Minibinder design against an Effusibacillus lacus SLH domain-containing protein

The target was an SLH domain-containing protein from Effusibacillus lacus.

Target sequence: MQNKKTFSDINGHWAQKEIEKMANKLIVNGVGNGTFNPEGSVTRAQFAAMLANSLGLRGKAANHYFTDVAADSWYAPYVDAVYKAGLVKGVGEGRFAPEQLITREEMAVLVMRALKFTGQEPSLSSGEAETLTGFADKAAISAWAKQDVAKAVKAGIVKGFTDGTFGASQSSSRAQAVVMITNLLNTIQFN

Starting 65-residue minibinder: RERLRREYERFRRLQPIIAGIFSRRVRAAGTLEERKELAKEVFAAYGIEYEDEGDVEFFVELFLQ

Co-folded model of the target and the binder:
Amino acid sequence: MQNKKTFSDINGHWAQKEIEKMANKLIVNGVGNGTFNPEGSVTRAQFAAMLANSLGLRGKAANHYFTDVAADSWYAPYVDAVYKAGLVKGVGEGRFAPEQLITREEMAVLVMRALKFTGQEPSLSSGEAETLTGFADKAAISAWAKQDVAKAVKAGIVKGFTDGTFGASQSSSRAQAVVMITNLLNTIQFN
Amino acid sequence: RERLRREYERFRRLQPIIAGIFSRRVRAAGTLEERKELAKEVFAAYGIEYEDEGDVEFFVELFLQ
């Protein structure tokens, strides 16, 4: 019973085990009143915090590198931490877009940078990126994300949907983000 | 350099999987400069301050033990 956390709104949820595991590790938190909100959307700042916590990264609010990340925001130390570890580069023009909903391709890119931080980023041979991203909706995958999406698929951290699409521009639920973080940590642990 | 040893031991205790990974990467690196770059990645990611390249080299030696 010690350190076991659960939430009233995840009983029988498909990601219940992953949510409980990540909450027990203090990687994710509930949203109040004993609930997790597993189908809620995730912002870029929230995912950055999940990544920072999963790797134990330490940041300072005063050292952030983005004009739209205020020093007094709750996410400033997390954004600083993931920036210093090389996990984030922002969205251009010196901005991080902390409150924008994170997309599936953005999550794949961030997770691959976490693997790069640990030295476990997979290599791609010539033509392999095209093969690994051969989804029905492959044209929706942004050019800047394509290599990292392919690497995330190769590493087994993300998969296409059963209908053959990747969903690059779709926002992700909190449960989906937690499962991706779980897959990342399993990959790091079992290298 | 007592402070850096304490930071290294804290890093190993709090992040044992990542510390093990970086120890293997430092050992596998082909040059001292590659090893120092790996140590600097740990410094940046975990908020460990250092003063000079001698501090970096000392931290590399801690990984190699």
């Amino acid at each position: 019973m010690q350190n076991k956390k659960t939430f009233s709104d995840i009983n029988g949820h498909w990601a219940q085990k992953e949510i409980e595991k990540m909450a027990n590790k203090l990687i994710v938190n509930g949203v109040g009143n004993g609930t997790f909100n597993p189908e809620g959307s995730v912002t870029r700042a929230q995912f950055a915090a999940m990544l920072a916590n999963s790797l134990g990264l330490r940041g300072k609010a005063a050292n952030h590198y983005f004009t739209d990340v205020a020093a007094d925001s709750w996410y400033a130390p997390y954004v600083d931490a993931v920036y210093k570890a090389g996990l984030v580069k922002g969205v251009g023009e010196g901005r991080f877009a902390p409150e924008q909903l994170i997309t599936r391709e953005e999550m794949a890119v961030l997770v691959m940078r976490a693997l790069k931080f640990t030295g476990q980023e997979p290599s791609l041979s010539s033509g392999e990126a095209e093969t690994l991203t051969g989804f029905a909706d492959k044209a929706a995958i942004s050019a800047w994300a394509k290599q990292d999406v392919a690497k995330a698929v190769k590493a087994g951290i993300v998969k296409g949907f059963t209908d053959g699409t990747f969903g690059a521009s779709q926002s992700s639920s909190r449960a989906q983000a937690v499962v991706m973080i779980t897959n990342l940590l399993n990959t790091i642990q079992f290298n | 350099r007592e402070r850096l040893r304490r930071e290294y031991e804290r890093f190993r205790r709090l992040q044992p999987i990542i510390a093990g990974i970086f120890s293997r990467r430092v050992r596998a690196a082909g040059t001292l400069e590659e090893r120092k770059e790996l140590a600097k990645e740990v410094f940046a990611a975990y908020g460990i301050e250092y003063e000079d390249e001698g501090d970096v080299e000392f931290f590399v030696e801690l990984f190699l033990q």

All structures were computed, and every effect on binding was judged from how a predicted interface scored, not from measurement.

The first candidate had glutamate in place of the binder's Arg3, a first-helix residue with no steady target contact. It ranked about level with the starting design, which remained the working design. Glu3 also stayed clear of the target, probably explaining why the charge reversal mattered little, although the binder's Ile18 lost its contact with target Leu55.

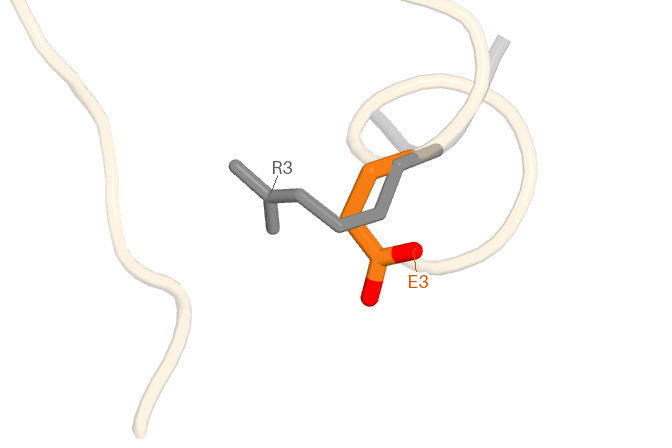
Glutamate in place of Arg3, with no target residue near enough to draw; close-ups show old side chains in gray, new ones in orange and target residues in blue. These views use one predicted model apiece and draw its polar contacts as dashes; the text goes by what most predictions agree on, which may be fewer bonds.

The next candidate combined isoleucine in place of Arg25 with proline in place of Tyr46. Arg25, in the second helix, hydrogen-bonded to the backbone of target Phe117 and lay against Thr118 and Gly119. Tyr46, in the third helix, hydrogen-bonded to the target backbone at Leu55 and Arg58 and rested on Gly56, Leu57 and Phe117. The pair ranked worse and was dropped. The binder could not be placed reliably. Both changes removed hydrogen-bonding groups, and proline can distort a helix, so either could have been responsible.

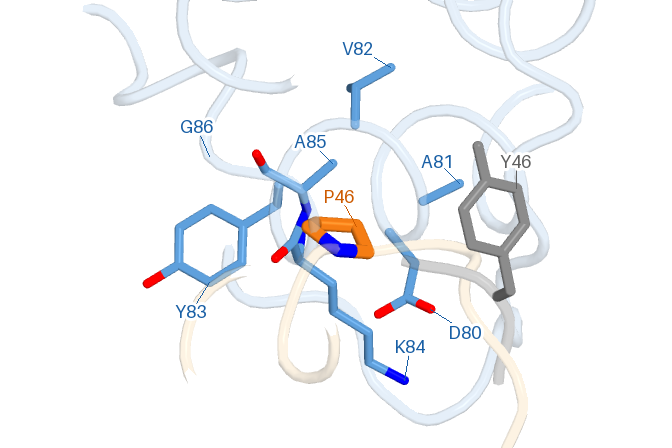
Proline in place of Tyr46, overlaid on the earlier pose, with target residues Asp80 to Gly86.

Lysine in place of Arg10 came together with methionine in place of Gln15. Arg10, in the first helix, sat near the like charge of target Arg58, while the loop residue Gln15 grazed target Leu55 and Gly56. This candidate was inferior by the score and was not kept. Its position on the target was uncertain, and the two effects could not be separated.

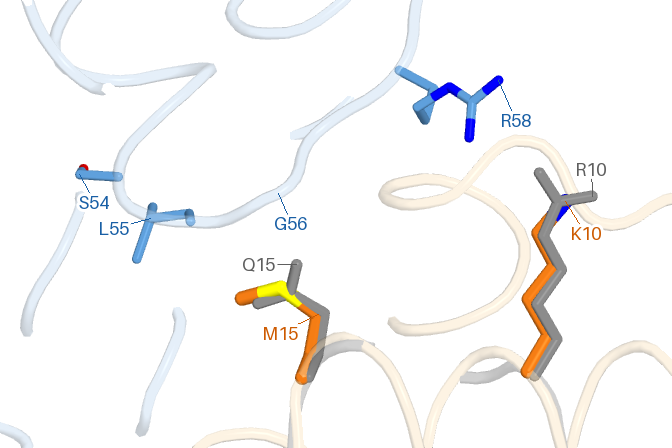
Lysine in place of Arg10 and methionine in place of Gln15, with target Ser54, Leu55, Gly56 and Arg58.

Tyrosine in place of Arg25 altered only the side chain that reached target Phe117, Thr118 and Gly119. The predicted effect was negative, so arginine stayed. No dependable pose emerged. A rigid ring probably could not reproduce arginine's flexible reach to a backbone carbonyl, which the shorter isoleucine would also have lacked.

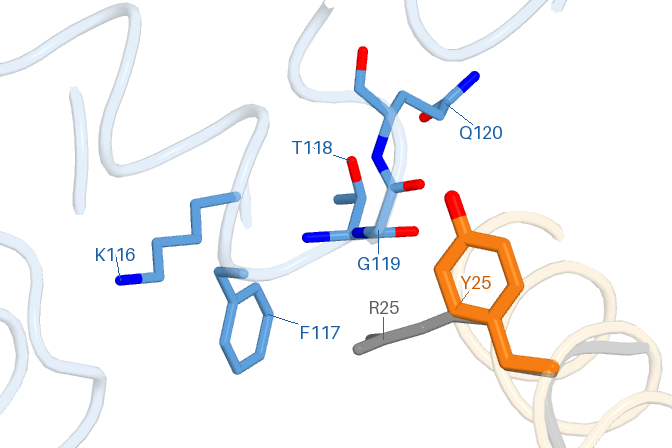
Tyrosine in place of Arg25, overlaid on the earlier pose, with target Lys116 to Gln120.

Another candidate had aspartate in place of Gly47, a loop residue just after the third helix that brushed target Arg58. The modelled interface improved, and this became the working design. Asp47 lay against target Lys60 and formed salt bridges with both Lys60 and Lys84. The gain likely came from setting a short acidic side chain between two positive charges.

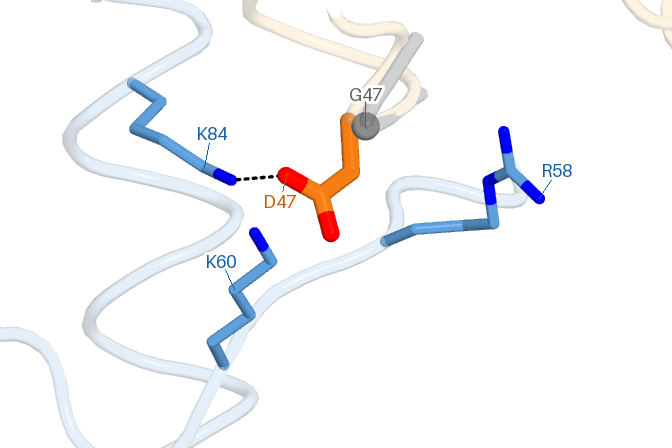
Aspartate in place of Gly47, with target Arg58, Lys60 and Lys84.

Asparagine in place of Gln15 was paired with leucine in place of Phe63. Gln15 lightly touched target Leu55 and Gly56, and Phe63, in the fourth helix, had no lasting target contact. The candidate ranked better, and both changes were carried forward. Asn15 kept the same light touch and Leu63 stayed off the target, so the contacts neither explained the gain nor singled out one change.

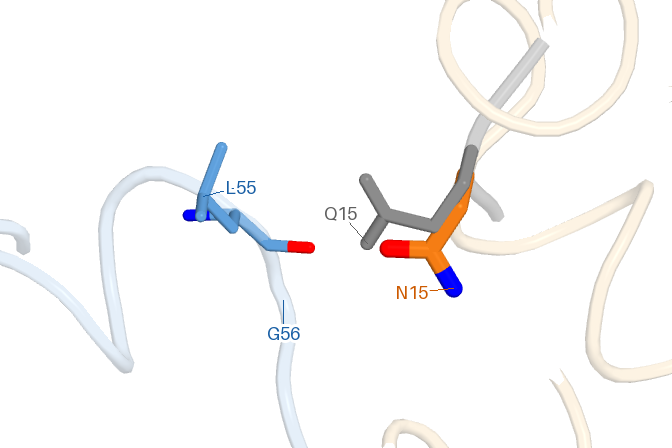
Asparagine in place of Gln15, with target Leu55 and Gly56.

Phenylalanine in place of Tyr46 removed the hydroxyl from the ring that lay on target Gly56, Leu57 and Phe117, at a residue hydrogen-bonded to the backbone of Leu55 and Arg58. This was computed to be highly unfavorable and was discarded. The binder no longer had a well-defined placement. With the ring preserved, the likely cause was loss of the hydroxyl's bond to Leu55.

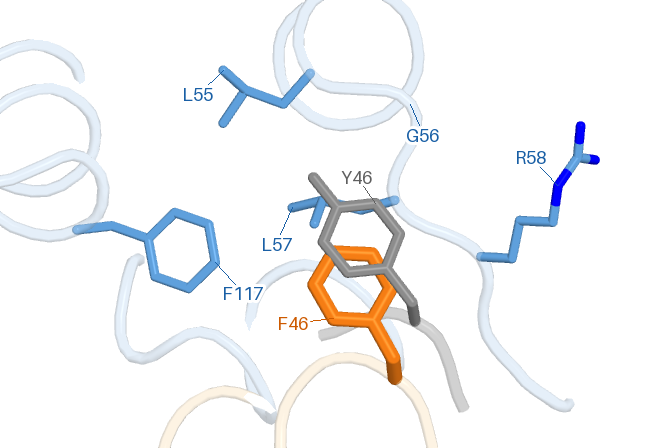
Phenylalanine in place of Tyr46, with target Leu55 to Arg58 and Phe117.

Phenylalanine was next put in place of Glu7, a first-helix residue that formed a salt bridge with target Arg58 in the working design. The candidate ranked far worse, and Glu7 was retained. The predicted arrangement was unreliable. The acid may have been offsetting the repulsion between binder Arg10 and target Arg58, which a neutral ring could not do.

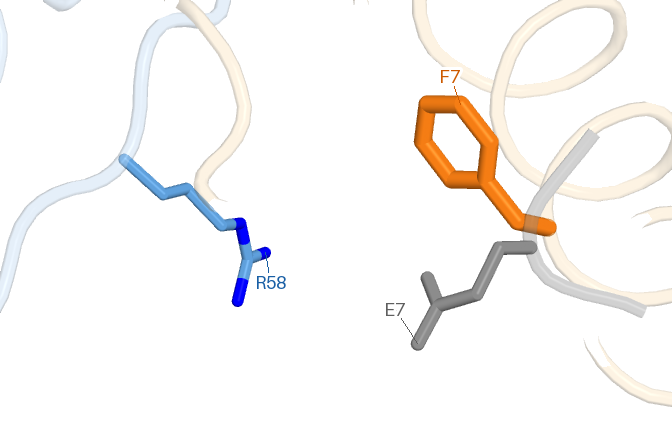
Phenylalanine in place of Glu7, with target Arg58.

Lysine in place of Asp47 reversed the charge of a residue that rested on target Arg58 and Lys60 and paired with Lys60 and Lys84. The modelled interface deteriorated sharply, so aspartate stayed. No trustworthy pose was found, plausibly because an attraction to this basic patch had become a repulsion.

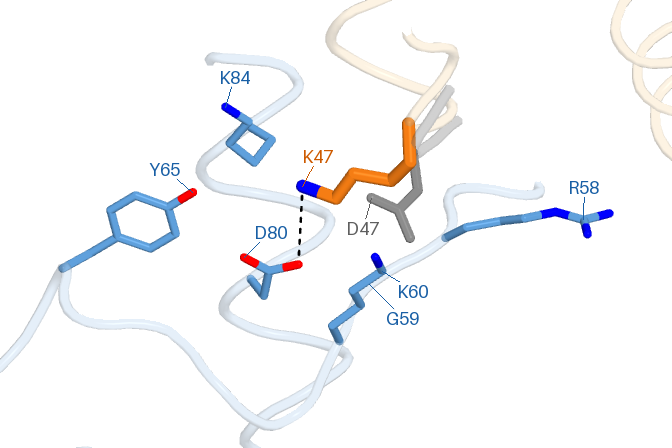
Lysine in place of Asp47, with target Arg58, Lys60, Asp80 and Lys84.

Phenylalanine in place of Ile17 enlarged a second-helix side chain that lay against target Gln189. The result was inferior by the score and was set aside. Phe17 still met Gln189, but binder Ala44 lost contact with target Lys84. The bulkier ring may have shifted the binder without gaining a new partner.

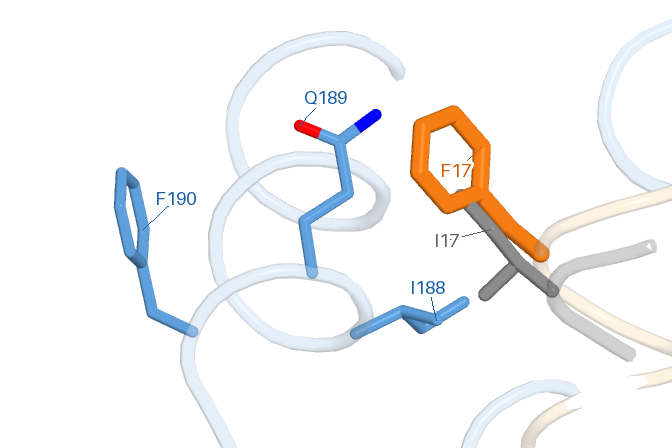
Phenylalanine in place of Ile17, with target Ile188, Gln189 and Phe190.

One candidate had glutamine in place of the neighboring Ile18, which made glancing contact with target Leu55, Phe117, Thr118 and Ile188. The predicted effect was strongly negative, and isoleucine was kept. The binder's position became doubtful. Those target residues formed a largely nonpolar patch, where a polar amide would probably have shed water without finding hydrogen-bond partners.

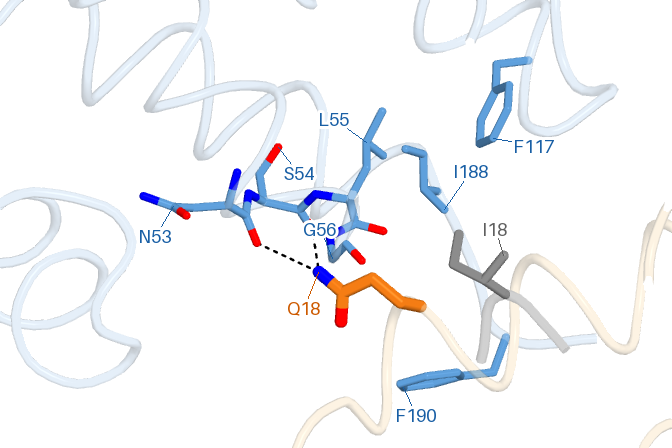
Glutamine in place of Ile18, with target Leu55, Phe117, Ile188 and Phe190.

Glycine in place of Ala45 removed a methyl group in the third helix. Ala45 nestled against target Ala85 and Phe117 and shared a backbone-to-backbone hydrogen bond with Arg58. This candidate was superior by the score and became the working design. Gly45 kept the hydrogen bond but gave up both nonpolar contacts, and binder Ala44 came away from target Lys84. These losses did not explain the gain, though glycine may have let the backbone settle more comfortably.

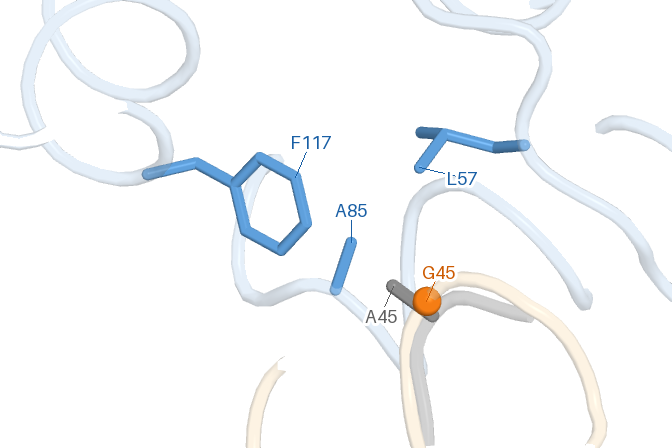
Glycine in place of Ala45, with target Leu57, Ala85 and Phe117.

Glutamine in place of Ile21 was combined with histidine in place of Arg25, both in the second helix. Ile21 skimmed target Thr118, Gln120 and Ile188, while Arg25 bonded to the Phe117 backbone and lay along Thr118 and Gly119. The pair ranked much worse and was abandoned. No convincing pose remained. Histidine's shorter reach fitted the earlier results at position 25, but the loss of nonpolar surface at 21 could also have contributed.

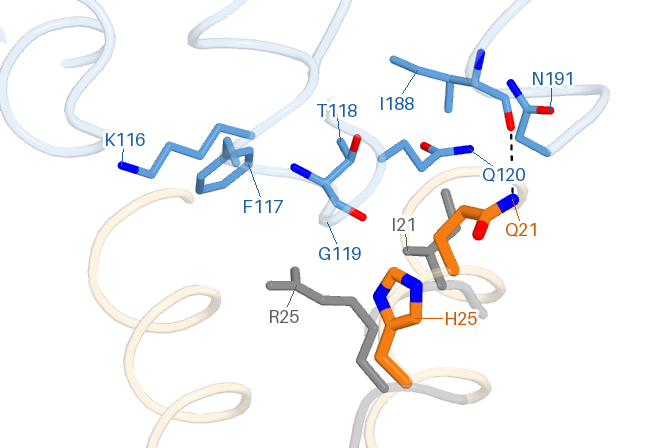
Glutamine in place of Ile21 and histidine in place of Arg25, with target Lys116 to Gln120 and Ile188.

Alanine in place of Gly20 added a methyl group at a second-helix position with no regular target contact. It was computed to be very unfavorable, so glycine stayed. The binder could not be positioned with confidence. The contacts offered no explanation, although crowding near target Phe190 or within the binder was possible.

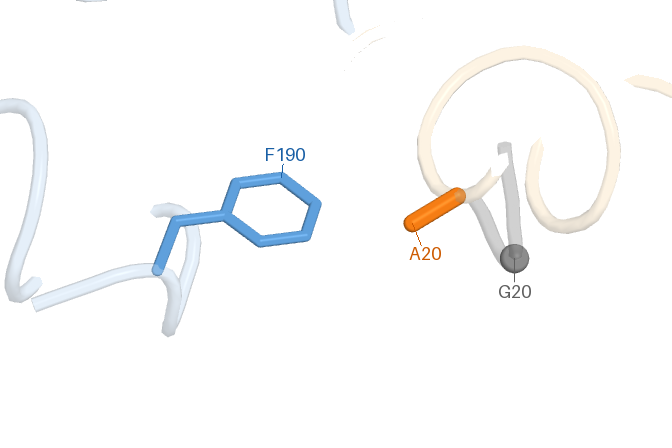
Alanine in place of Gly20, with target Phe190.

Phenylalanine in place of Tyr46 was tried again, now beside Gly45. The tyrosine still bonded to the backbone of target Leu55 and covered Gly56, Leu57 and Phe117. The modelled interface deteriorated severely, and the working design stood. The pose was again uncertain, strengthening the inference that the hydroxyl mattered.

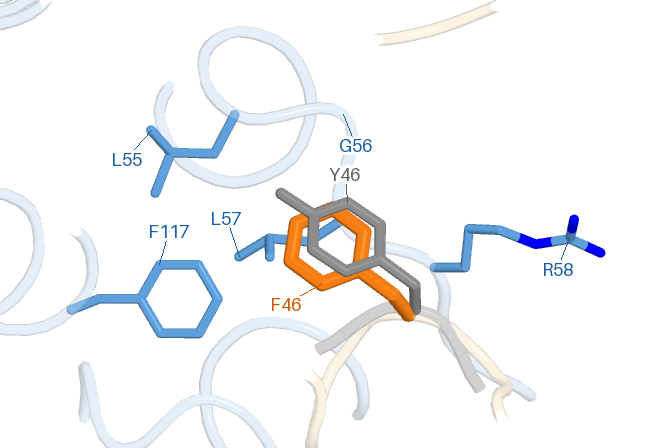
Phenylalanine in place of Tyr46, overlaid on the earlier pose, with target Leu55 to Arg58 and Phe117.

Glutamate in place of Asp47 lengthened the acid that lay against target Arg58 and Lys60 and bridged Lys60 and Lys84. The candidate was far inferior by the score and was not adopted. It had no reliable placement. Charge alone was apparently insufficient, and the extra methylene may have carried the carboxylate out of position between the lysines.

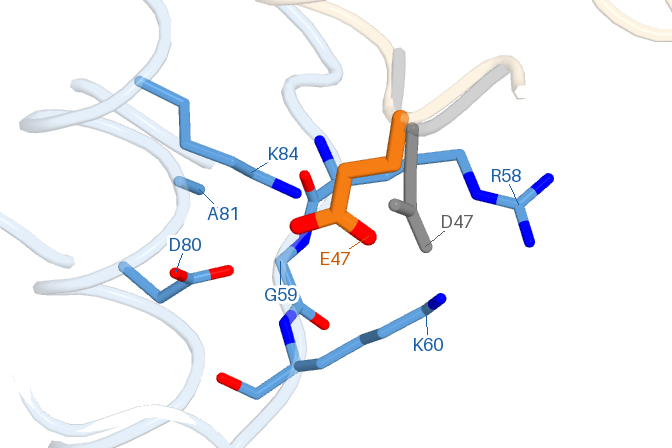
Glutamate in place of Asp47, overlaid on the earlier pose, with target Arg58, Lys60, Asp80 and Lys84.

Lysine in place of Glu41 reversed the charge of a third-helix residue that just brushed target Phe117. The predicted effect was positive, and the change joined the working design. Lys41 made the same faint contact, leaving the gain unexplained by the interface.

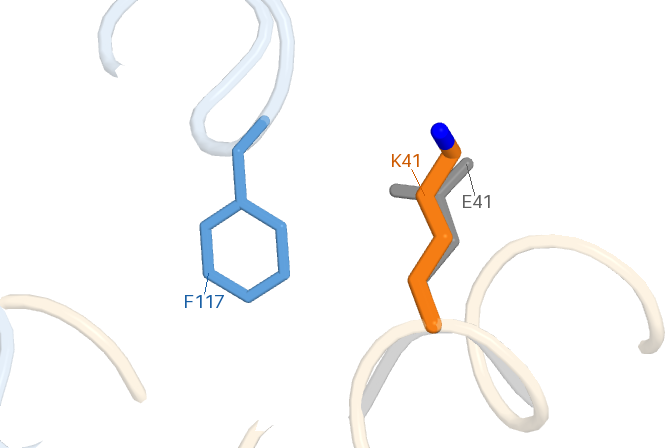
Lysine in place of Glu41, with target Phe117.

That candidate was the best overall. With Asn15, Lys41, Gly45, Asp47 and Leu63, it ranked far better than the start and had a confidently predicted interface.

Final sequence: RERLRREYERFRRLNPIIAGIFSRRVRAAGTLEERKELAKKVFAGYDIEYEDEGDVEFFVELLLQ

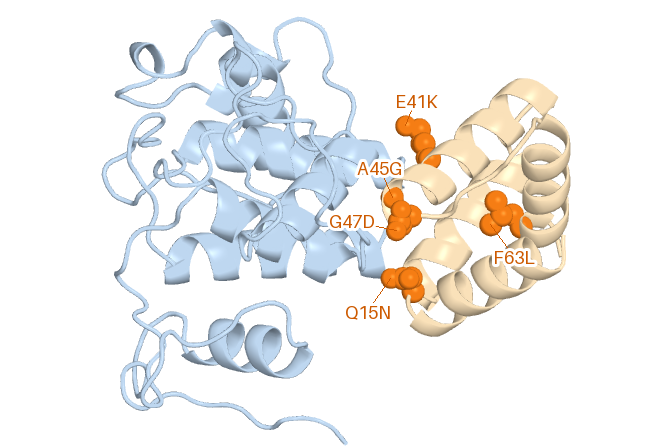
The final complex, with the target in pale blue, the binder in pale orange and side chains that differ from the start as orange spheres.

The predictions favored a binder that hydrogen-bonded to the target's exposed backbone: tyrosine at binder position 46 for target Leu55, the backbone of Gly45 for Arg58, and arginine at 25 for Phe117 and Thr118. They also favored acids facing the basic patch, specifically aspartate at 47 for target Lys60 and Lys84, and glutamate at 7 near Arg58. Binder Glu49 also paired with Lys60, though it was never varied. Nonpolar side chains completed the modelled interface, with binder Ile17 at target Gln189, Ile18 near Leu55, Ile21 at Thr118, and the unvaried Phe22 and Ala44 at Phe117 and Lys84, respectively.

The predictions argued against removing the hydroxyl at binder position 46, lengthening the acid or reversing the charge at 47, putting an aromatic ring at 7, 17 or 25, making 18 polar, or using even alanine instead of glycine at 20 or 45.